Shaping an antibody against a Kiloniella DUF1737 protein

The starting design was an antibody Fv modeled against a DUF1737 domain-containing protein from Kiloniella, gripping a strand-and-loop region and the beginning of a helix. All structures and binding effects here were computed, and none has been tested experimentally.

Target: MLDVNRITNSEKGSEFQMKKYELVLEHSREDLNDKVTSLLNEGWDVCGSLIINRDDEGFPYFYQPMIKRD

Starting design: VH: DVKLVESGGGLVKLGGSLKLSCAASGFTIEGKSLSWVRQTPEKRLELVATIGRYGILTYHPDTMKGRFTISRDNAKNTLYLQMSSLKSEDTALYYCARRGYVGGILTIYWGQGTTLTVSS VL: DVVMTQTPLSLPVSLGDPASISCRSSQSLLDSNGDNWLHWYLQKPGQSPKLLIYKASIRASGVPDKFSGSGSGTDFTLKISRVEAEDQGVYFCSQDLDWPFTFGGGTKLEIK

This is the structural model for those sequences.
Amino acid sequence: MLDVNRITNSEKGSEFQMKKYELVLEHSREDLNDKVTSLLNEGWDVCGSLIINRDDEGFPYFYQPMIKRD
Amino acid sequence: DVKLVESGGGLVKLGGSLKLSCAASGFTIEGKSLSWVRQTPEKRLELVATIGRYGILTYHPDTMKGRFTISRDNAKNTLYLQMSSLKSEDTALYYCARRGYVGGILTIYWGQGTTLTVSS
Amino acid sequence: DVVMTQTPLSLPVSLGDPASISCRSSQSLLDSNGDNWLHWYLQKPGQSPKLLIYKASIRASGVPDKFSGSGSGTDFTLKISRVEAEDQGVYFCSQDLDWPFTFGGGTKLEIK
Repeated sequence: MLDVNRITNSEKGSEFQMKKYELVLEHSREDLNDKVTSLLNEGWDVCGSLIINRDDEGFPYFYQPMIKRD
Repeated sequence: DVKLVESGGGLVKLGGSLKLSCAASGFTIEGKSLSWVRQTPEKRLELVATIGRYGILTYHPDTMKGRFTISRDNAKNTLYLQMSSLKSEDTALYYCARRGYVGGILTIYWGQGTTLTVSS
Repeated sequence: DVVMTQTPLSLPVSLGDPASISCRSSQSLLDSNGDNWLHWYLQKPGQSPKLLIYKASIRASGVPDKFSGSGSGTDFTLKISRVEAEDQGVYFCSQDLDWPFTFGGGTKLEIK
């Protein structure tokens, strides 16, 4: 099994850099929208489904996976 | 027999500080999420702060961020609200509350409240 | 924040008459599972708020069936089929889909 996180860039060109990943977490749709929009404007893309979770107390967690390709 | 009792309210000058307490009985606060909710003189309800069930995460609305700090002492079974830089709009009846979903059923307990009056 | 707007603010009602209270949210409270994260509370004079209805339409334990909730998305209604003196107080809607949890401005119900 290849471990992508262990691939090293021993000689750098921009086209060979590893993708950047961010798992955005917010507690409201408004805050999530603001953060995701900011990342989209910085060249990030969404890379997976929005995940809405609640703990057993009902507190909301909004997760949006994001990726940036260089 | 679940009971929440707030205390520590009073008259405070503008810009002052005060620490509220909420003593819990009939359940253990450790492992539970707890909140402070205030009711203004106009009877509006506003969330003030929430502390997560493990005590590591605390959440404050932006209008109160940096002025109020929620905390708890599991050994004393007590929730706290430290308030500073008090403004006239902070005058309110302050409740502590325990809420949660058990099997999809919302359960909520409120204390009796403690009154904060901020004078100019 | 999700803004909750209640109407009316004051509701004088004759004893035995029905009452209806509206709550509107600035964002949908309906999730993908079909749940509406909208709740109703009653605060009787001198008391803390008590839960009446949760998830728009489910009565809390011990709440009489004269109370009913309806609506979905952004528009919700609390109905009281026959108002009695013990129903007096301030009624609040609230949402807990988004943090911070927010409340409507309240509706004061009084027997006239």

With residues numbered sequentially along each chain, the heavy chain met the target's acidic loop at Asp56 and Glu57. The light chain's third binding loop lay across the target's His27, Ser28, Arg29, Arg54, Phe59 and Pro60.

The first mutant was heavy-chain Ser33→Arg/light-chain Asp98→Leu. The serine's backbone had hydrogen-bonded to the target's Glu57, and the aspartate had formed a salt bridge with Arg29. Binding-wise, the mutant was predicted to be severely impaired. No reliable complex emerged, perhaps because arginine crowded the loop or leucine gave up the charge pairing.

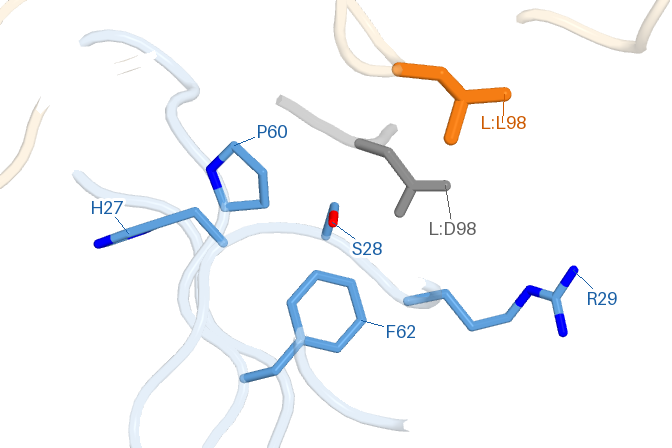
Light-chain Asp98→Leu near target Ser28 and Arg29, with the old side chain gray, the new one orange and target residues blue. Throughout, dashed lines are the polar contacts of just the one model drawn; only those that persist from model to model count as bonds in the text.

Next came heavy-chain Leu57→Trp/light-chain Trp99→Leu. The leucine had only grazed the target's Tyr61, while the tryptophan had rested on His27 and Phe59. Together, the edits increased predicted affinity, and this mutant became the current lead. Heavy-chain Trp57 now covered His27 and Phe59 and hydrogen-bonded to Tyr61, while light-chain Leu99 touched His27 and Ser28. Aromatic packing had changed chains, plausibly for a better fit.

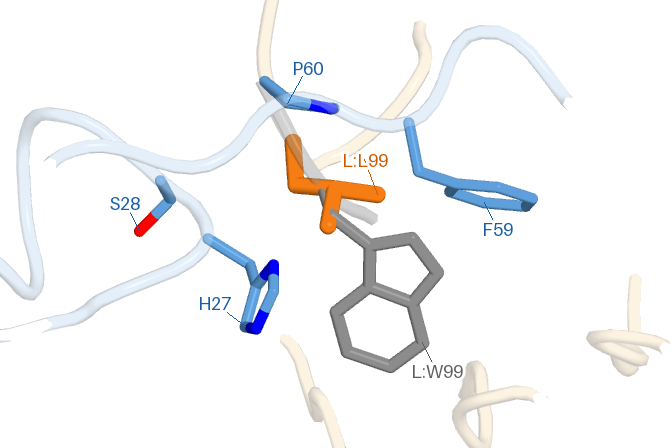
Light-chain Trp99→Leu near target His27, Ser28 and Phe59.

Light-chain Leu97→Ile/Leu99→Pro altered a backbone hydrogen-bond partner of the target's Arg54 and the residue against His27 and Ser28. With both applied, predicted binding was sharply reduced. There was no dependable pose to inspect, but proline and branched isoleucine both restrict the backbone and may have distorted the loop.

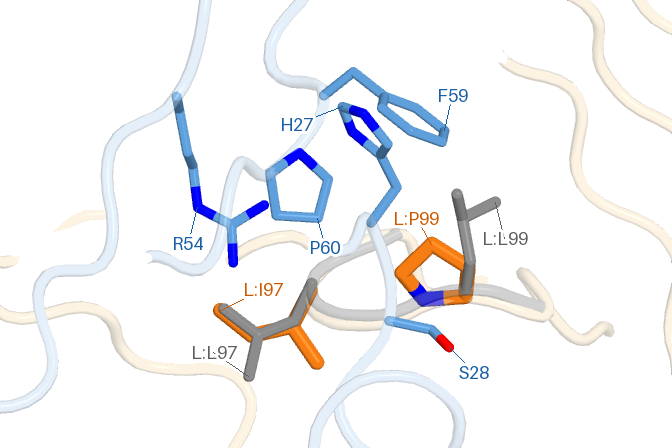
Light-chain Leu97→Ile/Leu99→Pro near target His27, Ser28 and Arg54.

Light-chain Asp98→Ser replaced a residue that lay against the target's Arg29 and hydrogen-bonded to its backbone. Judged against the current lead, it diminished modeled binding. Serine kept the hydrogen bond and touched Phe62, suggesting that the negative charge beside Arg29 mattered too.

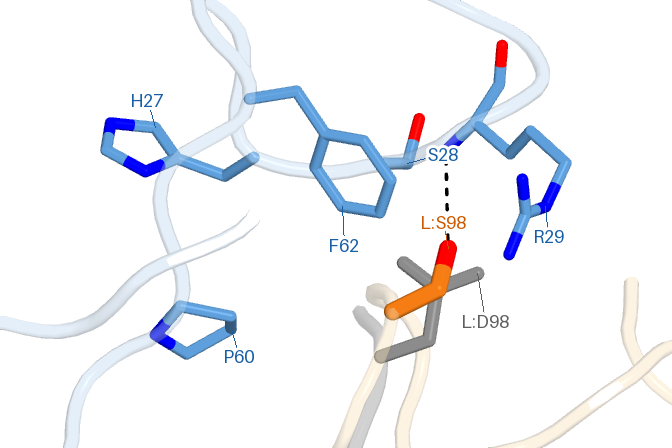
Light-chain Asp98→Ser near target Arg29 and Phe62.

In heavy-chain Lys32→Leu/Arg53→Gly, the lysine had just brushed the target's Glu57, whereas the arginine had formed salt bridges with Asp55, Asp56 and Glu57. The computed result was a large loss. The complex could not be modeled convincingly, probably because two positive charges facing an acidic loop were gone.

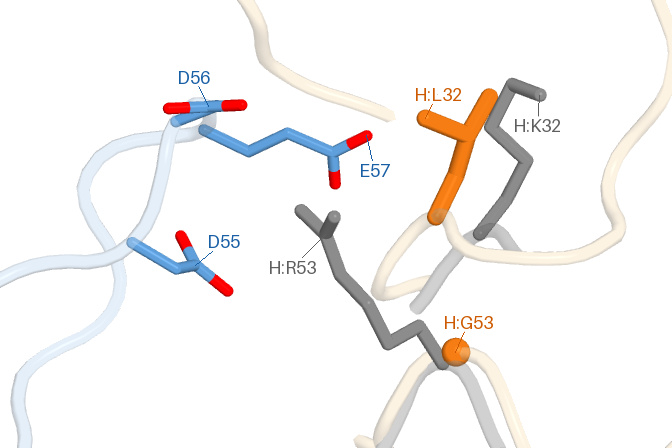
Heavy-chain Lys32→Leu/Arg53→Gly near target Asp55, Asp56 and Glu57.

Light-chain Leu97→Trp changed a residue whose only steady contact was its backbone hydrogen bond to the target's Arg54. Predicted binding improved, making this the current lead. Tryptophan preserved that bond and packed against Arg29, Ile52, Arg54 and Phe62. Its broad ring likely suited a patch of hydrophobic groups and long arginine side chains that leucine had left uncovered.

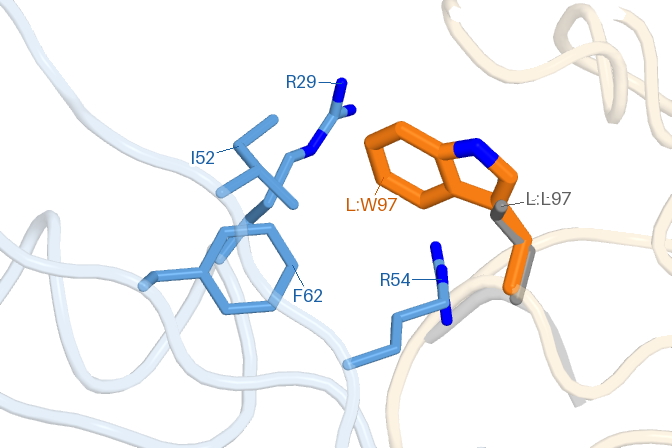
Light-chain Leu97→Trp among target Arg29, Ile52, Arg54 and Phe62.

Heavy-chain Trp57→Leu restored the original residue where tryptophan had covered the target's His27 and Phe59. The edit decreased computed affinity. Leucine reached both residues, but heavy-chain Ser33 lost a hydrogen bond to Glu57 and its contact with Phe59. An aromatic ring seemed to seat this region better.

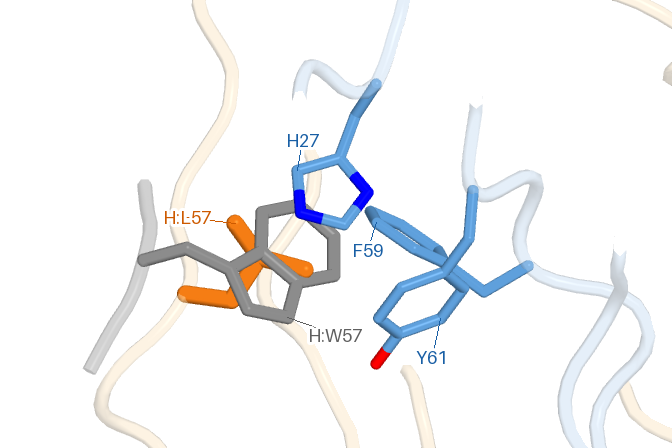
Heavy-chain Trp57→Leu near target His27, Phe59 and Tyr61.

Then came light-chain Asp98→Tyr/Leu99→His. The aspartate had been salt-bridged to the target's Arg29 and touching Phe62, with the leucine against His27 and Ser28. With these edits, binding was expected to fall steeply. No credible arrangement was found; lost charge and added bulk were both plausible causes.

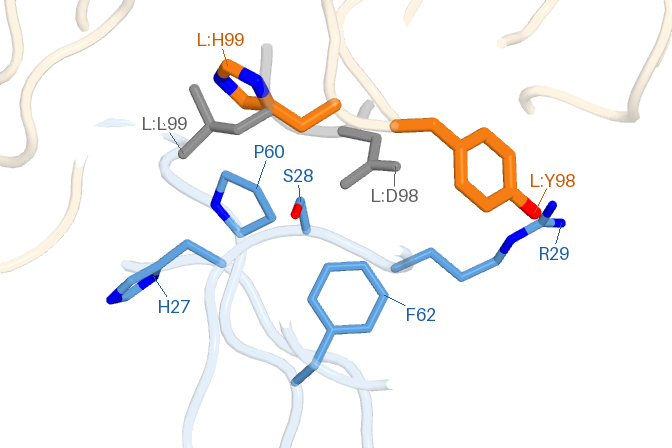
Light-chain Asp98→Tyr/Leu99→His near target His27, Ser28, Arg29 and Phe62.

Heavy-chain Arg53→Asn/Arg99→Ser exchanged two arginines. The first had paired with the target's Asp56 and Glu57, and the second had hydrogen-bonded to the Glu57 backbone and leaned on Phe59. Relative to the current lead, the mutant had weaker predicted binding. Both replacements hardly reached the target, apparently lacking the length and charge this loop favored.

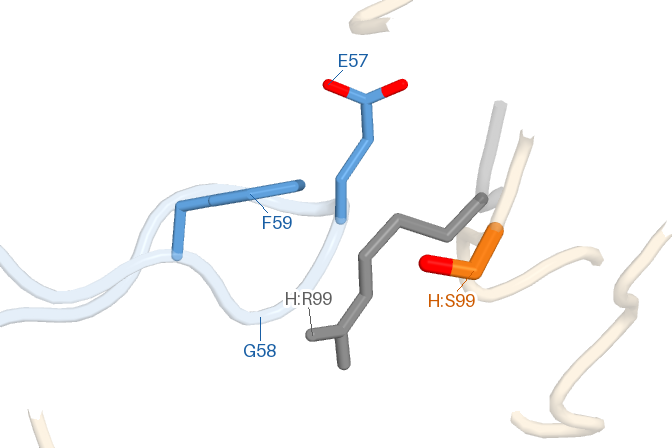
Heavy-chain Arg99→Ser near target Glu57, Gly58 and Phe59.

Heavy-chain Tyr59→Glu replaced a ring resting on the target's Ser28. The modeled result was a loss of affinity. Glutamate gave up that packing and sat close to the target's Asp31, where like charges presumably repelled.

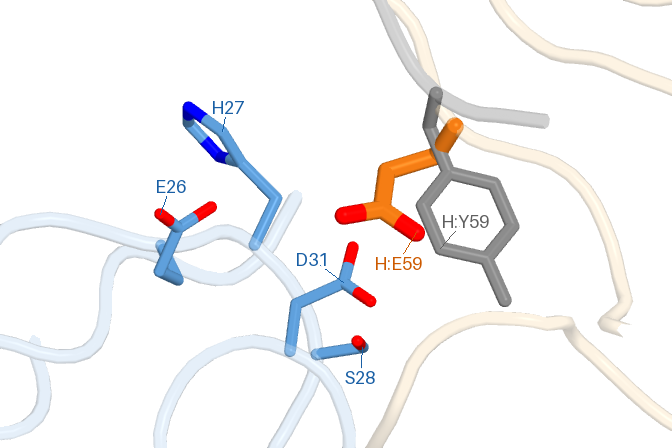
Heavy-chain Tyr59→Glu near target Ser28 and Asp31.

Heavy-chain Trp57→Tyr/light-chain Leu99→Ile changed the residues covering the target's His27 and Phe59, and His27 and Ser28, respectively. Predicted binding was essentially unchanged, and the current lead stayed. Tyrosine kept the tryptophan's partners, while isoleucine shifted to Phe59 and Pro60. Retaining an aromatic and an aliphatic side chain may have been enough.

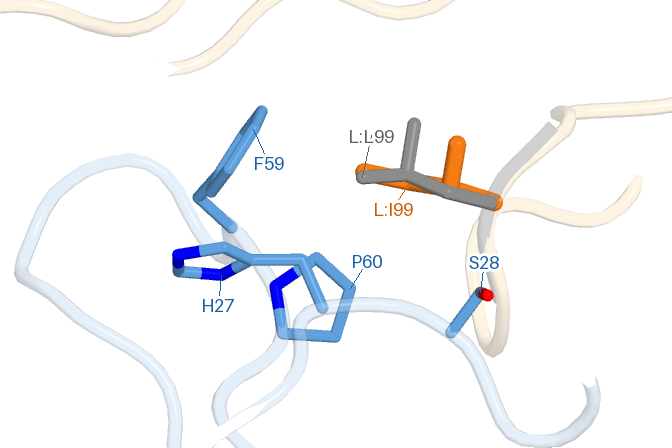
Light-chain Leu99→Ile near target His27, Ser28, Phe59 and Pro60.

In heavy-chain Gly31→Glu/light-chain Asp96→Gly, the glycine had scarcely touched the target's Glu57, and the aspartate's backbone had hydrogen-bonded to Arg54. The pair increased predicted affinity and was carried forward. Both positions kept their previous contacts, and light-chain Phe101 gained packing on Pro60. Glycine may have let the light-chain loop settle, but the contacts explained little, and neither edit was tried alone.

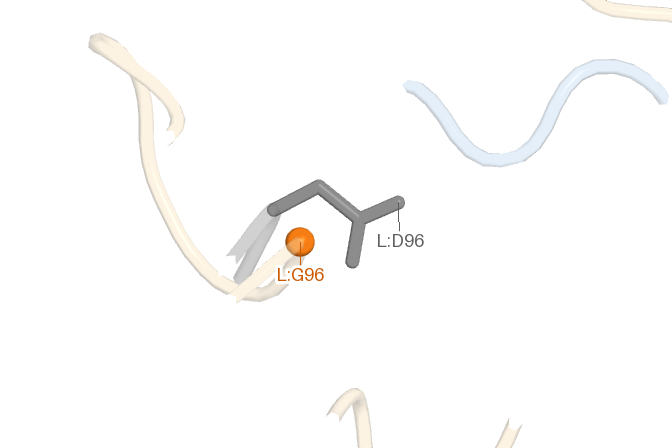
Light-chain Asp96→Gly, with no target residue close enough to be drawn.

Heavy-chain Ser33→Gly/Gly100→Ser involved a serine that hydrogen-bonded to the target's Glu57 and touched Phe59, and a glycine with no stable target contact. With the swap applied, modeled binding was reduced. Gly33 retained only the backbone bond to Glu57, and Ser100 added no lasting contact. The missing hydroxyl at position 33 was a likely cause, though Ser100 could have strained its loop.

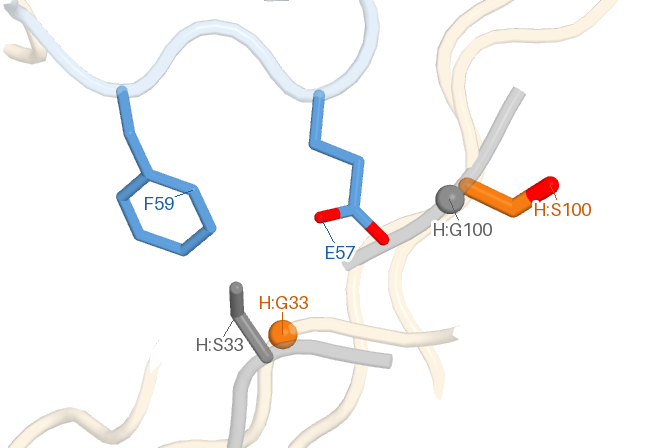
Heavy-chain Ser33→Gly/Gly100→Ser near target Glu57 and Phe59.

Heavy-chain Tyr101→Ser removed a ring lying on the target's Asp56 and Glu57. Against the current lead, it made no appreciable difference to computed binding and was not kept. Serine touched only Asp56, so the ring had probably contributed little on this charged surface.

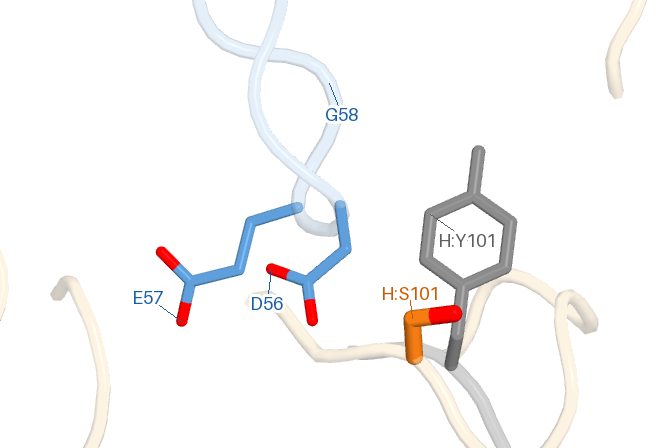
Heavy-chain Tyr101→Ser near target Asp56 and Glu57.

In light-chain Leu99→Ile/Phe101→Trp, the leucine had contacted the target's His27, Ser28 and Pro60, and the phenylalanine Phe59 and Pro60. The predicted result was a large loss. Isoleucine moved onto Phe59 and Pro60, tryptophan touched only Phe59, and light-chain Gly96 lost its backbone bond to Arg54. Since isoleucine had been tolerated in another pairing, the bulkier tryptophan was the likelier cause.

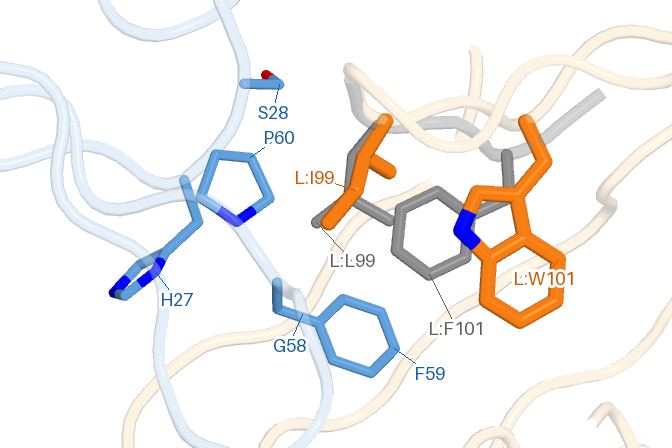
Light-chain Leu99→Ile/Phe101→Trp near target His27, Phe59 and Pro60.

The best design overall carried heavy-chain Gly31→Glu/Leu57→Trp and light-chain Asp96→Gly/Leu97→Trp/Trp99→Leu. It had a confidently modeled interface and was predicted to bind far better than the starting design.

Final design: VH: DVKLVESGGGLVKLGGSLKLSCAASGFTIEEKSLSWVRQTPEKRLELVATIGRYGIWTYHPDTMKGRFTISRDNAKNTLYLQMSSLKSEDTALYYCARRGYVGGILTIYWGQGTTLTVSS VL: DVVMTQTPLSLPVSLGDPASISCRSSQSLLDSNGDNWLHWYLQKPGQSPKLLIYKASIRASGVPDKFSGSGSGTDFTLKISRVEAEDQGVYFCSQGWDLPFTFGGGTKLEIK

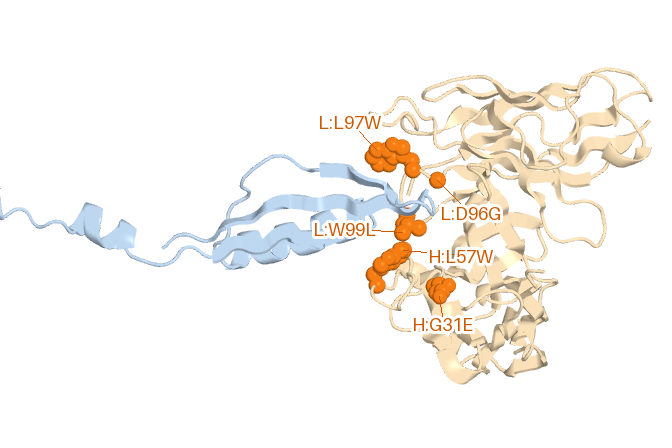
The final complex, with the target pale blue, the binder pale orange and side chains that differ from the start as orange spheres.

For this target, the predictions favored aromatic packing flanked by complementary charges. On the light chain, that meant tryptophan at 97 over the target's Arg29, Ile52, Arg54 and Phe62, aspartate at 98 beside Arg29, an aliphatic residue at 99, and phenylalanine at 101 on Phe59 and Pro60. On the heavy chain, it meant an aromatic at 57 over His27 and Phe59, tyrosine at 59 on Ser28 and, judging from paired edits, serine at 33 and arginines at 53 and 99 facing the acidic loop.

The predictions argued against placing another acid near the target's Asp31, stripping positive charge from around Asp56 and Glu57, or neutralizing light-chain Asp98. More tentatively, they disfavored proline at light-chain 99 and extra bulk at light-chain 101.